A binder to this site on demethylmenaquinone methyltransferase from Corynebacterium glutamicum faced a mixed surface of strands and loops, with nonpolar side chains lying among charged ones. It had to bury the former while compensating any polar group that it stripped of water. The structures below were predicted, and each effect rests on a computed score for the interface, with nothing measured.

Target sequence: MAKADLDKDPFDVASMFDDVGKNYDLTNTVLSFGQDRVWRKRTRQRLDLKPGEKVLDLAAGTAVSTVELAKSGAFCVACDFSQGMLAAGKDRDVSKVVGDGMQLPFADNSFDAVTISYGLRNIHDFRAGLKEMARVTKPGGRLTVAEFSTPVIPVFGTVYKEYLMRLLPQVARAVSSNPEAYIYLADSIRAWPSQAELAREINQNGWSDCGWQNLTFGIVALHSAIKPEN

Starting binder: MKEYPYRIKIKDKKTGKTLTAKSASSKKDLKKLVKMTVMYFEKIKSEKDAEEFIKKELDKVYEIEEE

The predicted pose of the binder on its target:
Amino acid sequence: MAKADLDKDPFDVASMFDDVGKNYDLTNTVLSFGQDRVWRKRTRQRLDLKPGEKVLDLAAGTAVSTVELAKSGAFCVACDFSQGMLAAGKDRDVSKVVGDGMQLPFADNSFDAVTISYGLRNIHDFRAGLKEMARVTKPGGRLTVAEFSTPVIPVFGTVYKEYLMRLLPQVARAVSSNPEAYIYLADSIRAWPSQAELAREINQNGWSDCGWQNLTFGIVALHSAIKPEN
Amino acid sequence: MKEYPYRIKIKDKKTGKTLTAKSASSKKDLKKLVKMTVMYFEKIKSEKDAEEFIKKELDKVYEIEEE
Repeated sequence: MAKADLDKDPFDVASMFDDVGKNYDLTNTVLSFGQDRVWRKRTRQRLDLKPGEKVLDLAAGTAVSTVELAKSGAFCVACDFSQGMLAAGKDRDVSKVVGDGMQLPFADNSFDAVTISYGLRNIHDFRAGLKEMARVTKPGGRLTVAEFSTPVIPVFGTVYKEYLMRLLPQVARAVSSNPEAYIYLADSIRAWPSQAELAREINQNGWSDCGWQNLTFGIVALHSAIKPEN
Repeated sequence: MKEYPYRIKIKDKKTGKTLTAKSASSKKDLKKLVKMTVMYFEKIKSEKDAEEFIKKELDKVYEIEEE
């Protein structure tokens, strides 16, 4: 199989992730040093969902994040481009839809909130993805984007980057049927915008009032924004 | 052992192509997903109009295949 292209061809990226679905959750826990559960809880808290609201969890993978969102009582829809990732999460009792982040199968203004965790960098044209998420969100509705980002402590950032560069491929080979997906992950994190750059992109592509909070010293940034009333 | 979620495929009767696959944890949630699907494909903006379409027109335009 050809290595996934860094220009983010959606078909190539989706095919790569179809192969890793079984071990995905374990690998993420190892790579996050167990922080992934904290990050999911903070995302739910930031969205502040209420019973009766509708939320789209885009690039939900095995829907582990969608289960966390469902604790709010909101109607939660897990959406992922990879059928294999959703199938690996079949035992998680949440609504699931296969869909393309650049052409979501939902009408305008369908959701009170949209969230994407660790998937925006994998959308072929993430700016089009941001606009499409805005299209399906009601005016005044909420967005969160959780992504791996640049740590804010320089010494920690350097050490963590070094461990990602050296350890990620080796760990992926040990725990995954397709270690190239995790090599792609490392490469895509290096190419991703800074916290401030991403906030500007979000504000330029259908959203307003974007801010962020750093999680685990900036290893993850949680951006939040609002769909403009107009 | 937990029961499997409700699962359907929605097909275009004219072309035979599967347009989307949905699964939901309850029949109530599945009905919500079907309504959202109808609103998207038929470009219906009102939930009331979508509900009427589902009642009167759905089986004429779409085939729903349970899995």

The starting binder, which could not be placed reliably on the target, served as the first baseline.

The swap S25K left predicted binding essentially unchanged. With either serine or lysine in this binder loop, the placement was too uncertain to interpret.

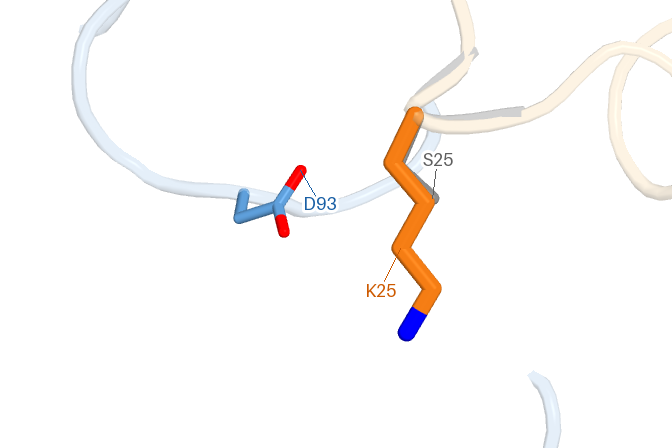
S25K near target D93, with the old binder laid onto the new pose, the old side chain gray, the new one orange and the target blue. The close-ups each come from a single predicted structure, whose polar contacts are dashed; a bond that most other predictions lack is treated as absent in the text.

A21I, in the binder's second strand, ranked better and became the baseline. The binder now had a defined position, with the isoleucine grazing target K96 and V97. Isoleucine generally suits a strand, but such faint contacts did not explain the gain.

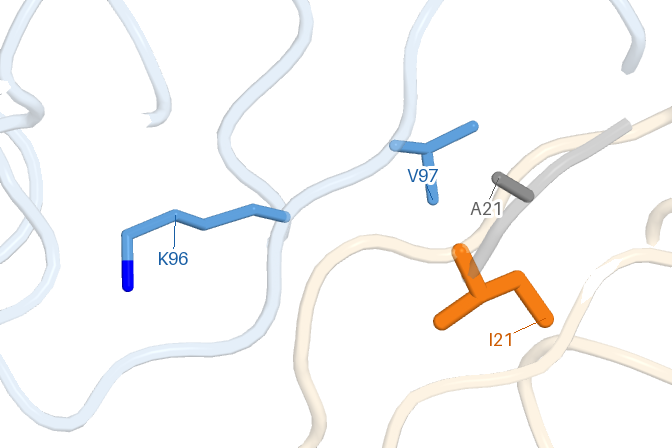
A21I beside target K96 and V97.

The mutant K22M, S23Q and T37M came out ahead and was carried forward. In the second strand, binder M22 only brushed the target, while Q23 kept the serine's backbone hydrogen bond to target K96, leaned on that residue and added a hydrogen bond to the backbone of target K90. In the first helix, M37 lay against target P105, where threonine had touched F106 too. No single swap could be credited.

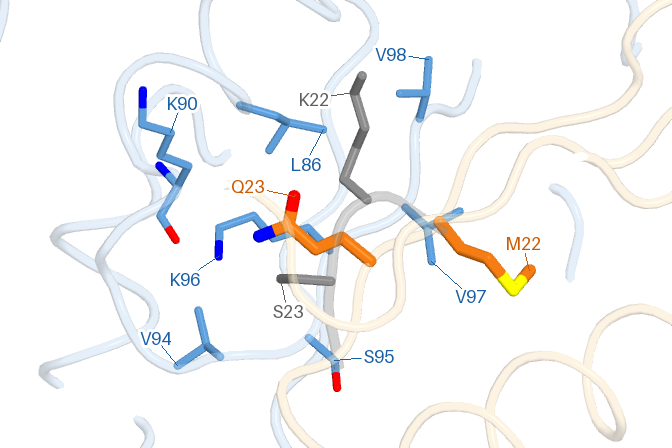
S23Q and K22M with target K90 and the stretch from V94 to V98.

M22I with S25K improved predicted binding, giving a new baseline. Binder I22 stayed as marginal as the methionine. K25 traded the serine's hydrogen bond to target D93 for packing along D93 and V94 and a backbone hydrogen bond to S95. Binder D29 also gained a hydrogen bond to target S95, and binder M37 reached target V97. A closer fit to this loop may have helped, though the two swaps were not separated here.

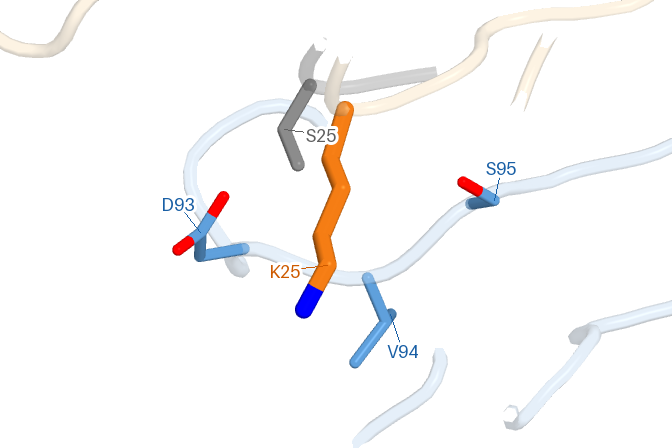
S25K with target D93, V94 and S95.

Q23S was slightly superior by the score and was kept. Serine gave up the glutamine's packing against target K96 but preserved the backbone hydrogen bond. Elsewhere, binder T18 met target L6 and D7, and binder M36 met target F75. The local contacts offered no clear reason for the gain.

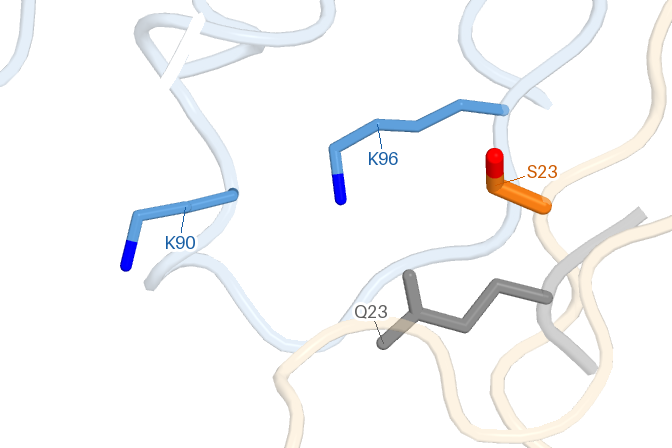
Q23S near target K90 and K96.

I21A with M37T ranked level with the baseline, which stayed in place. Alanine lost the isoleucine's contacts with target L6 and Q83 but kept both packing and a backbone bond to V98. Threonine lost target V97 while still covering P105 and F106. The extra bulk appeared dispensable in this setting.

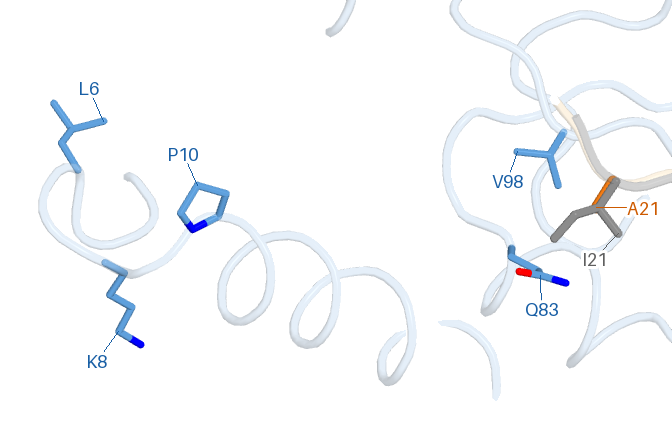
I21A, from the double mutant, with target L6, Q83 and V98.

I21A alone had a neutral predicted effect and was not adopted. Alanine again held target V98, and this time touched F11. Although isoleucine had helped the unsettled starting binder, the backbone pairing seemed sufficient once the surrounding interface had developed.

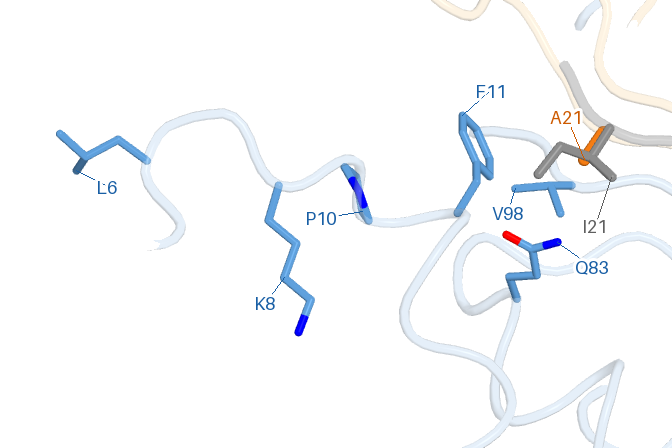
I21A with target L6, F11, Q83 and V98.

D29T, in the first helix, ranked worse. Aspartate had rested against target F75 and S95 and hydrogen bonded to the serine. Threonine retained only F75, and the binder shifted. The carboxylate probably helped fix the helix in position through a bond that threonine did not reproduce.

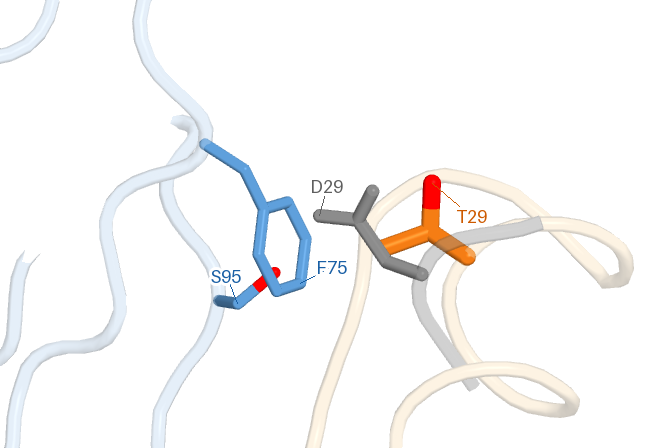
D29T beside target F75 and S95.

E3R with Y4L left predicted binding about the same, and the baseline stood. Neither original residue in this binder loop had held a steady contact. L4 now lay against target D93, while R3 approached the like charge of target K90. These effects may have cancelled, or both may have been small.

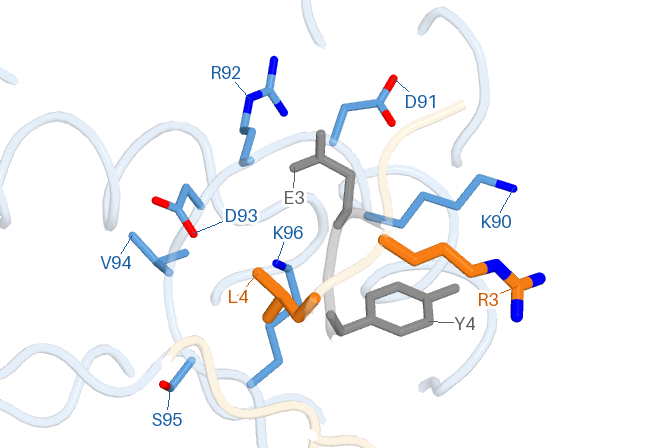
Y4L and E3R along target residues K90 to K96.

The combination K25Q, M36H and F41L came out far behind, with no reliable placement. Binder K25 had lined the target's D93 loop, M36 had nestled among target F75, F106, S110 and F111, and F41 had covered target P105. A polar histidine plausibly suited those phenylalanines poorly, but any of the swaps could have contributed.

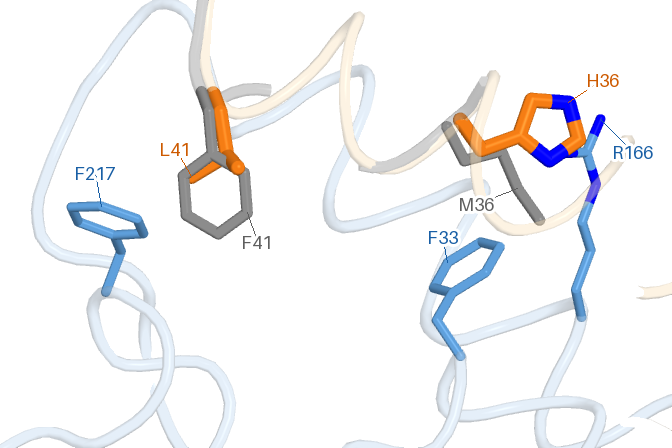
M36H and F41L with target F33, R166 and F217, the old binder laid onto the new pose.

For E3Y, M39L and Y40R, the predicted effect was negative. Binder position 3 still made no lasting contact, and L39 sat more fully against target A107. Binder Y40 had spanned target P105, F106, A107 and R135. Arginine kept much of that packing and added a salt bridge to target E132 and a hydrogen bond to the L104 backbone, but brought its charge close to R135. Repulsion or loss of the ring may have outweighed the new bonds, if this swap was responsible.

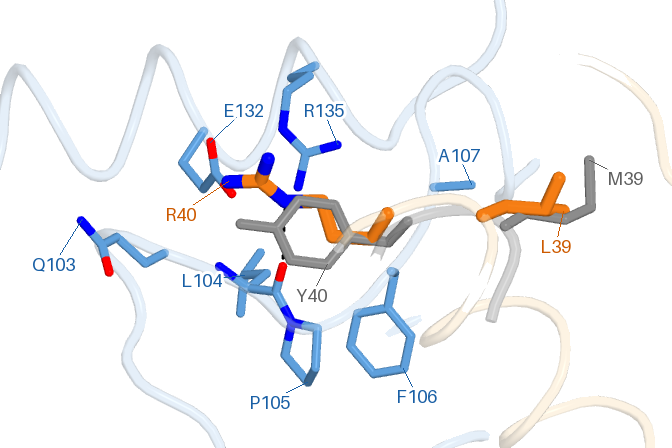
Y40R and M39L with target L104 to A107, E132 and R135.

S23H ranked about even with the baseline and was set aside. Histidine made the same backbone hydrogen bond to target K96 as serine, an interaction that requires no particular side chain.

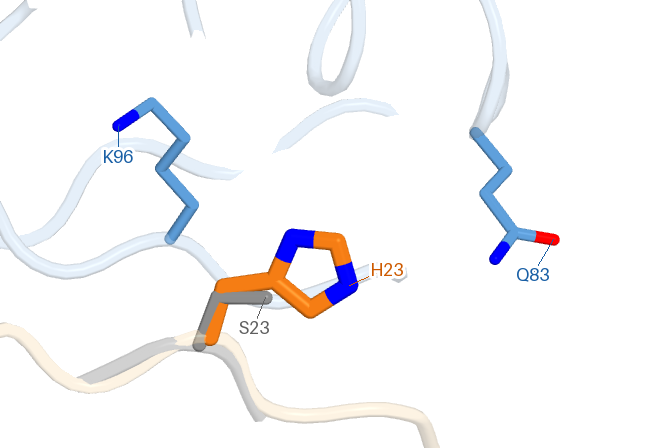
S23H near target Q83 and K96.

The mutant E3R, K11Q and Y40I was far inferior by the score, and its position on the target became uncertain. Of the binder residues replaced, only Y40 had made steady contacts. I suspected that a short, branched isoleucine could not span target P105, F106 and R135 as the ring had, although that swap was not tested alone.

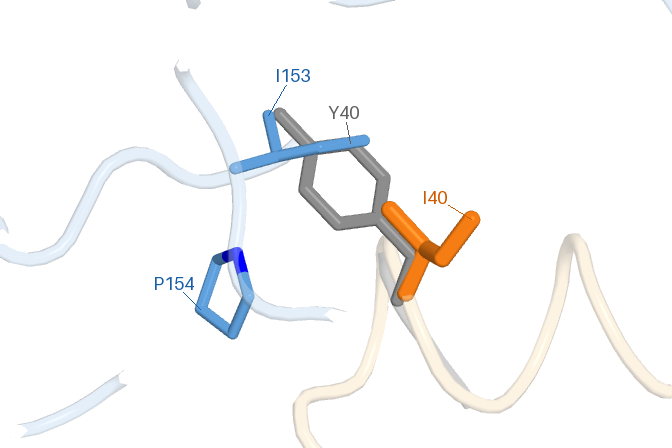
Y40I with target I153 and P154, the old binder laid onto the new pose.

With I21L, predicted binding was effectively unchanged, so isoleucine remained. Leucine lost target L6 but kept Q83 and V98, including the backbone bond, which again suggested a tolerant position.

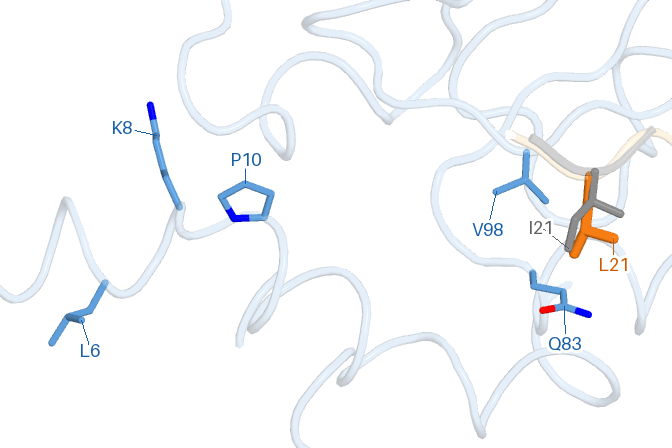
I21L with target L6, Q83 and V98.

S23K made no appreciable difference to the ranking and was not kept. Lysine reached target F11 while preserving the backbone bond to K96, so the added contact brought no evident benefit.

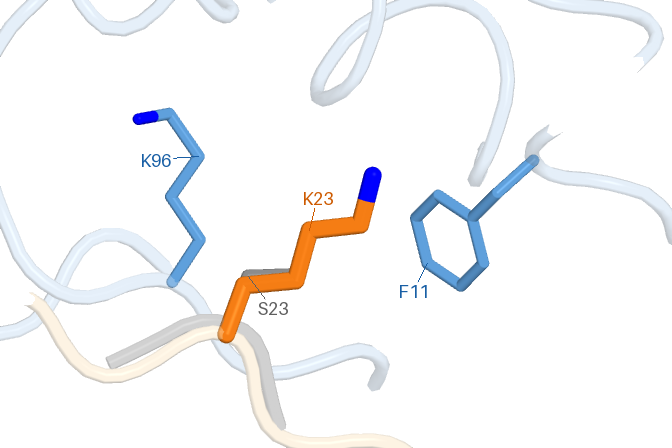
S23K beside target F11 and K96.

I21A with K32E came out slightly ahead and became the baseline. Alanine retained its hold on target V98. In the first helix, glutamate lay against target F75 as lysine had, and added a salt bridge to target K54. Because I21A alone had been neutral on the same baseline, the charge reversal was the likely source of this small gain.

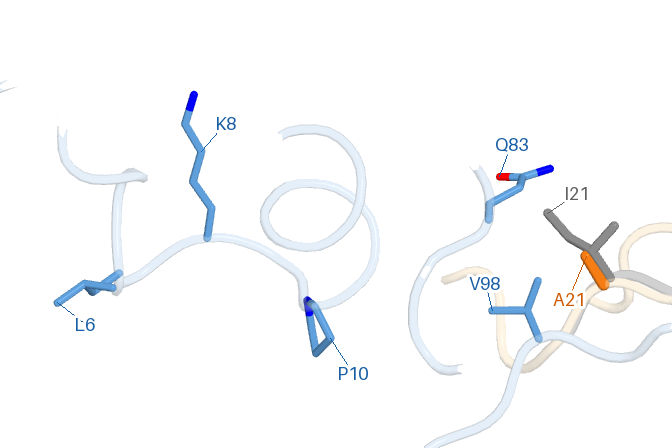
I21A, from the mutant also carrying K32E, with target L6, Q83 and V98.

T20R, M36F and M37L together sharply reduced predicted binding and left no dependable pose. Binder T20 had hydrogen bonded to the backbone of target V98, M36 had fitted among target K54, F106, S110 and F111, and M37 had bridged target V97 and P105. A rigid phenylalanine may not have fitted where flexible methionine did, but the other swaps were also possible causes.

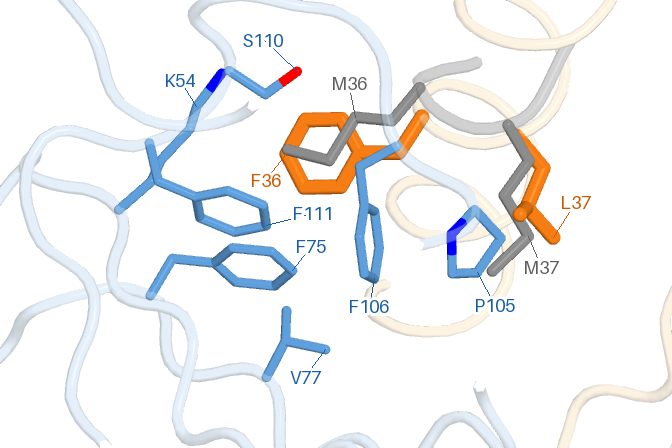
M36F and M37L with target K54, F75, P105, F106 and F111.

The best design overall was therefore the baseline carrying I21A and K32E, which ranked far above the start and had a confidently predicted interface. Its net changes were K22I, S25K, K32E and T37M.

Final binder: MKEYPYRIKIKDKKTGKTLTAISAKSKKDLKELVKMMVMYFEKIKSEKDAEEFIKKELDKVYEIEEE

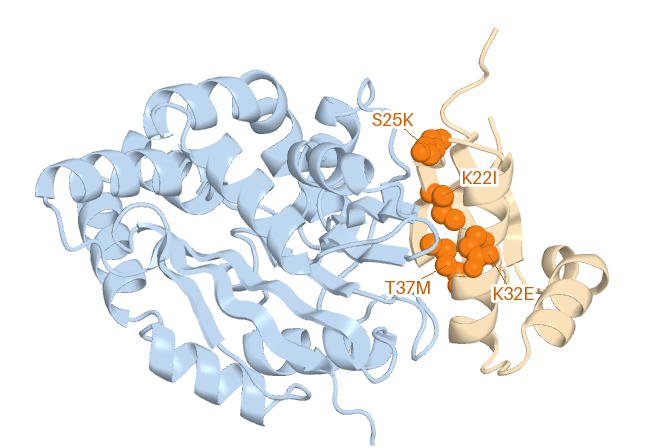
The whole final complex, with the target pale blue, the binder pale orange and side chains that differ from the start as orange spheres.

The predictions favored a binder that paired a strand with the target's backbone and laid a helix over the neighboring nonpolar patch. Binder positions 21 and 23 bonded through their backbones to target V98 and K96, and small residues sufficed there once the interface was established. Alongside them, binder T20 supplied a hydrogen bond, I22 covered target V97, and K25 lined target D93 to S95. On the helix, the favored polar residues were aspartate at 29 for target S95 and, more modestly, glutamate at 32 for target K54. Binder L33, M36, M37, Y40 and F41 covered the patch formed by target F75, V77, V97, P105, F106 and F111, with threonine also tolerated at 37.

The predictions argued against threonine at binder position 29 and, less certainly because those swaps came in groups, against a ring in place of M36, a nonaromatic residue in place of Y40, or positive charge beside target R135.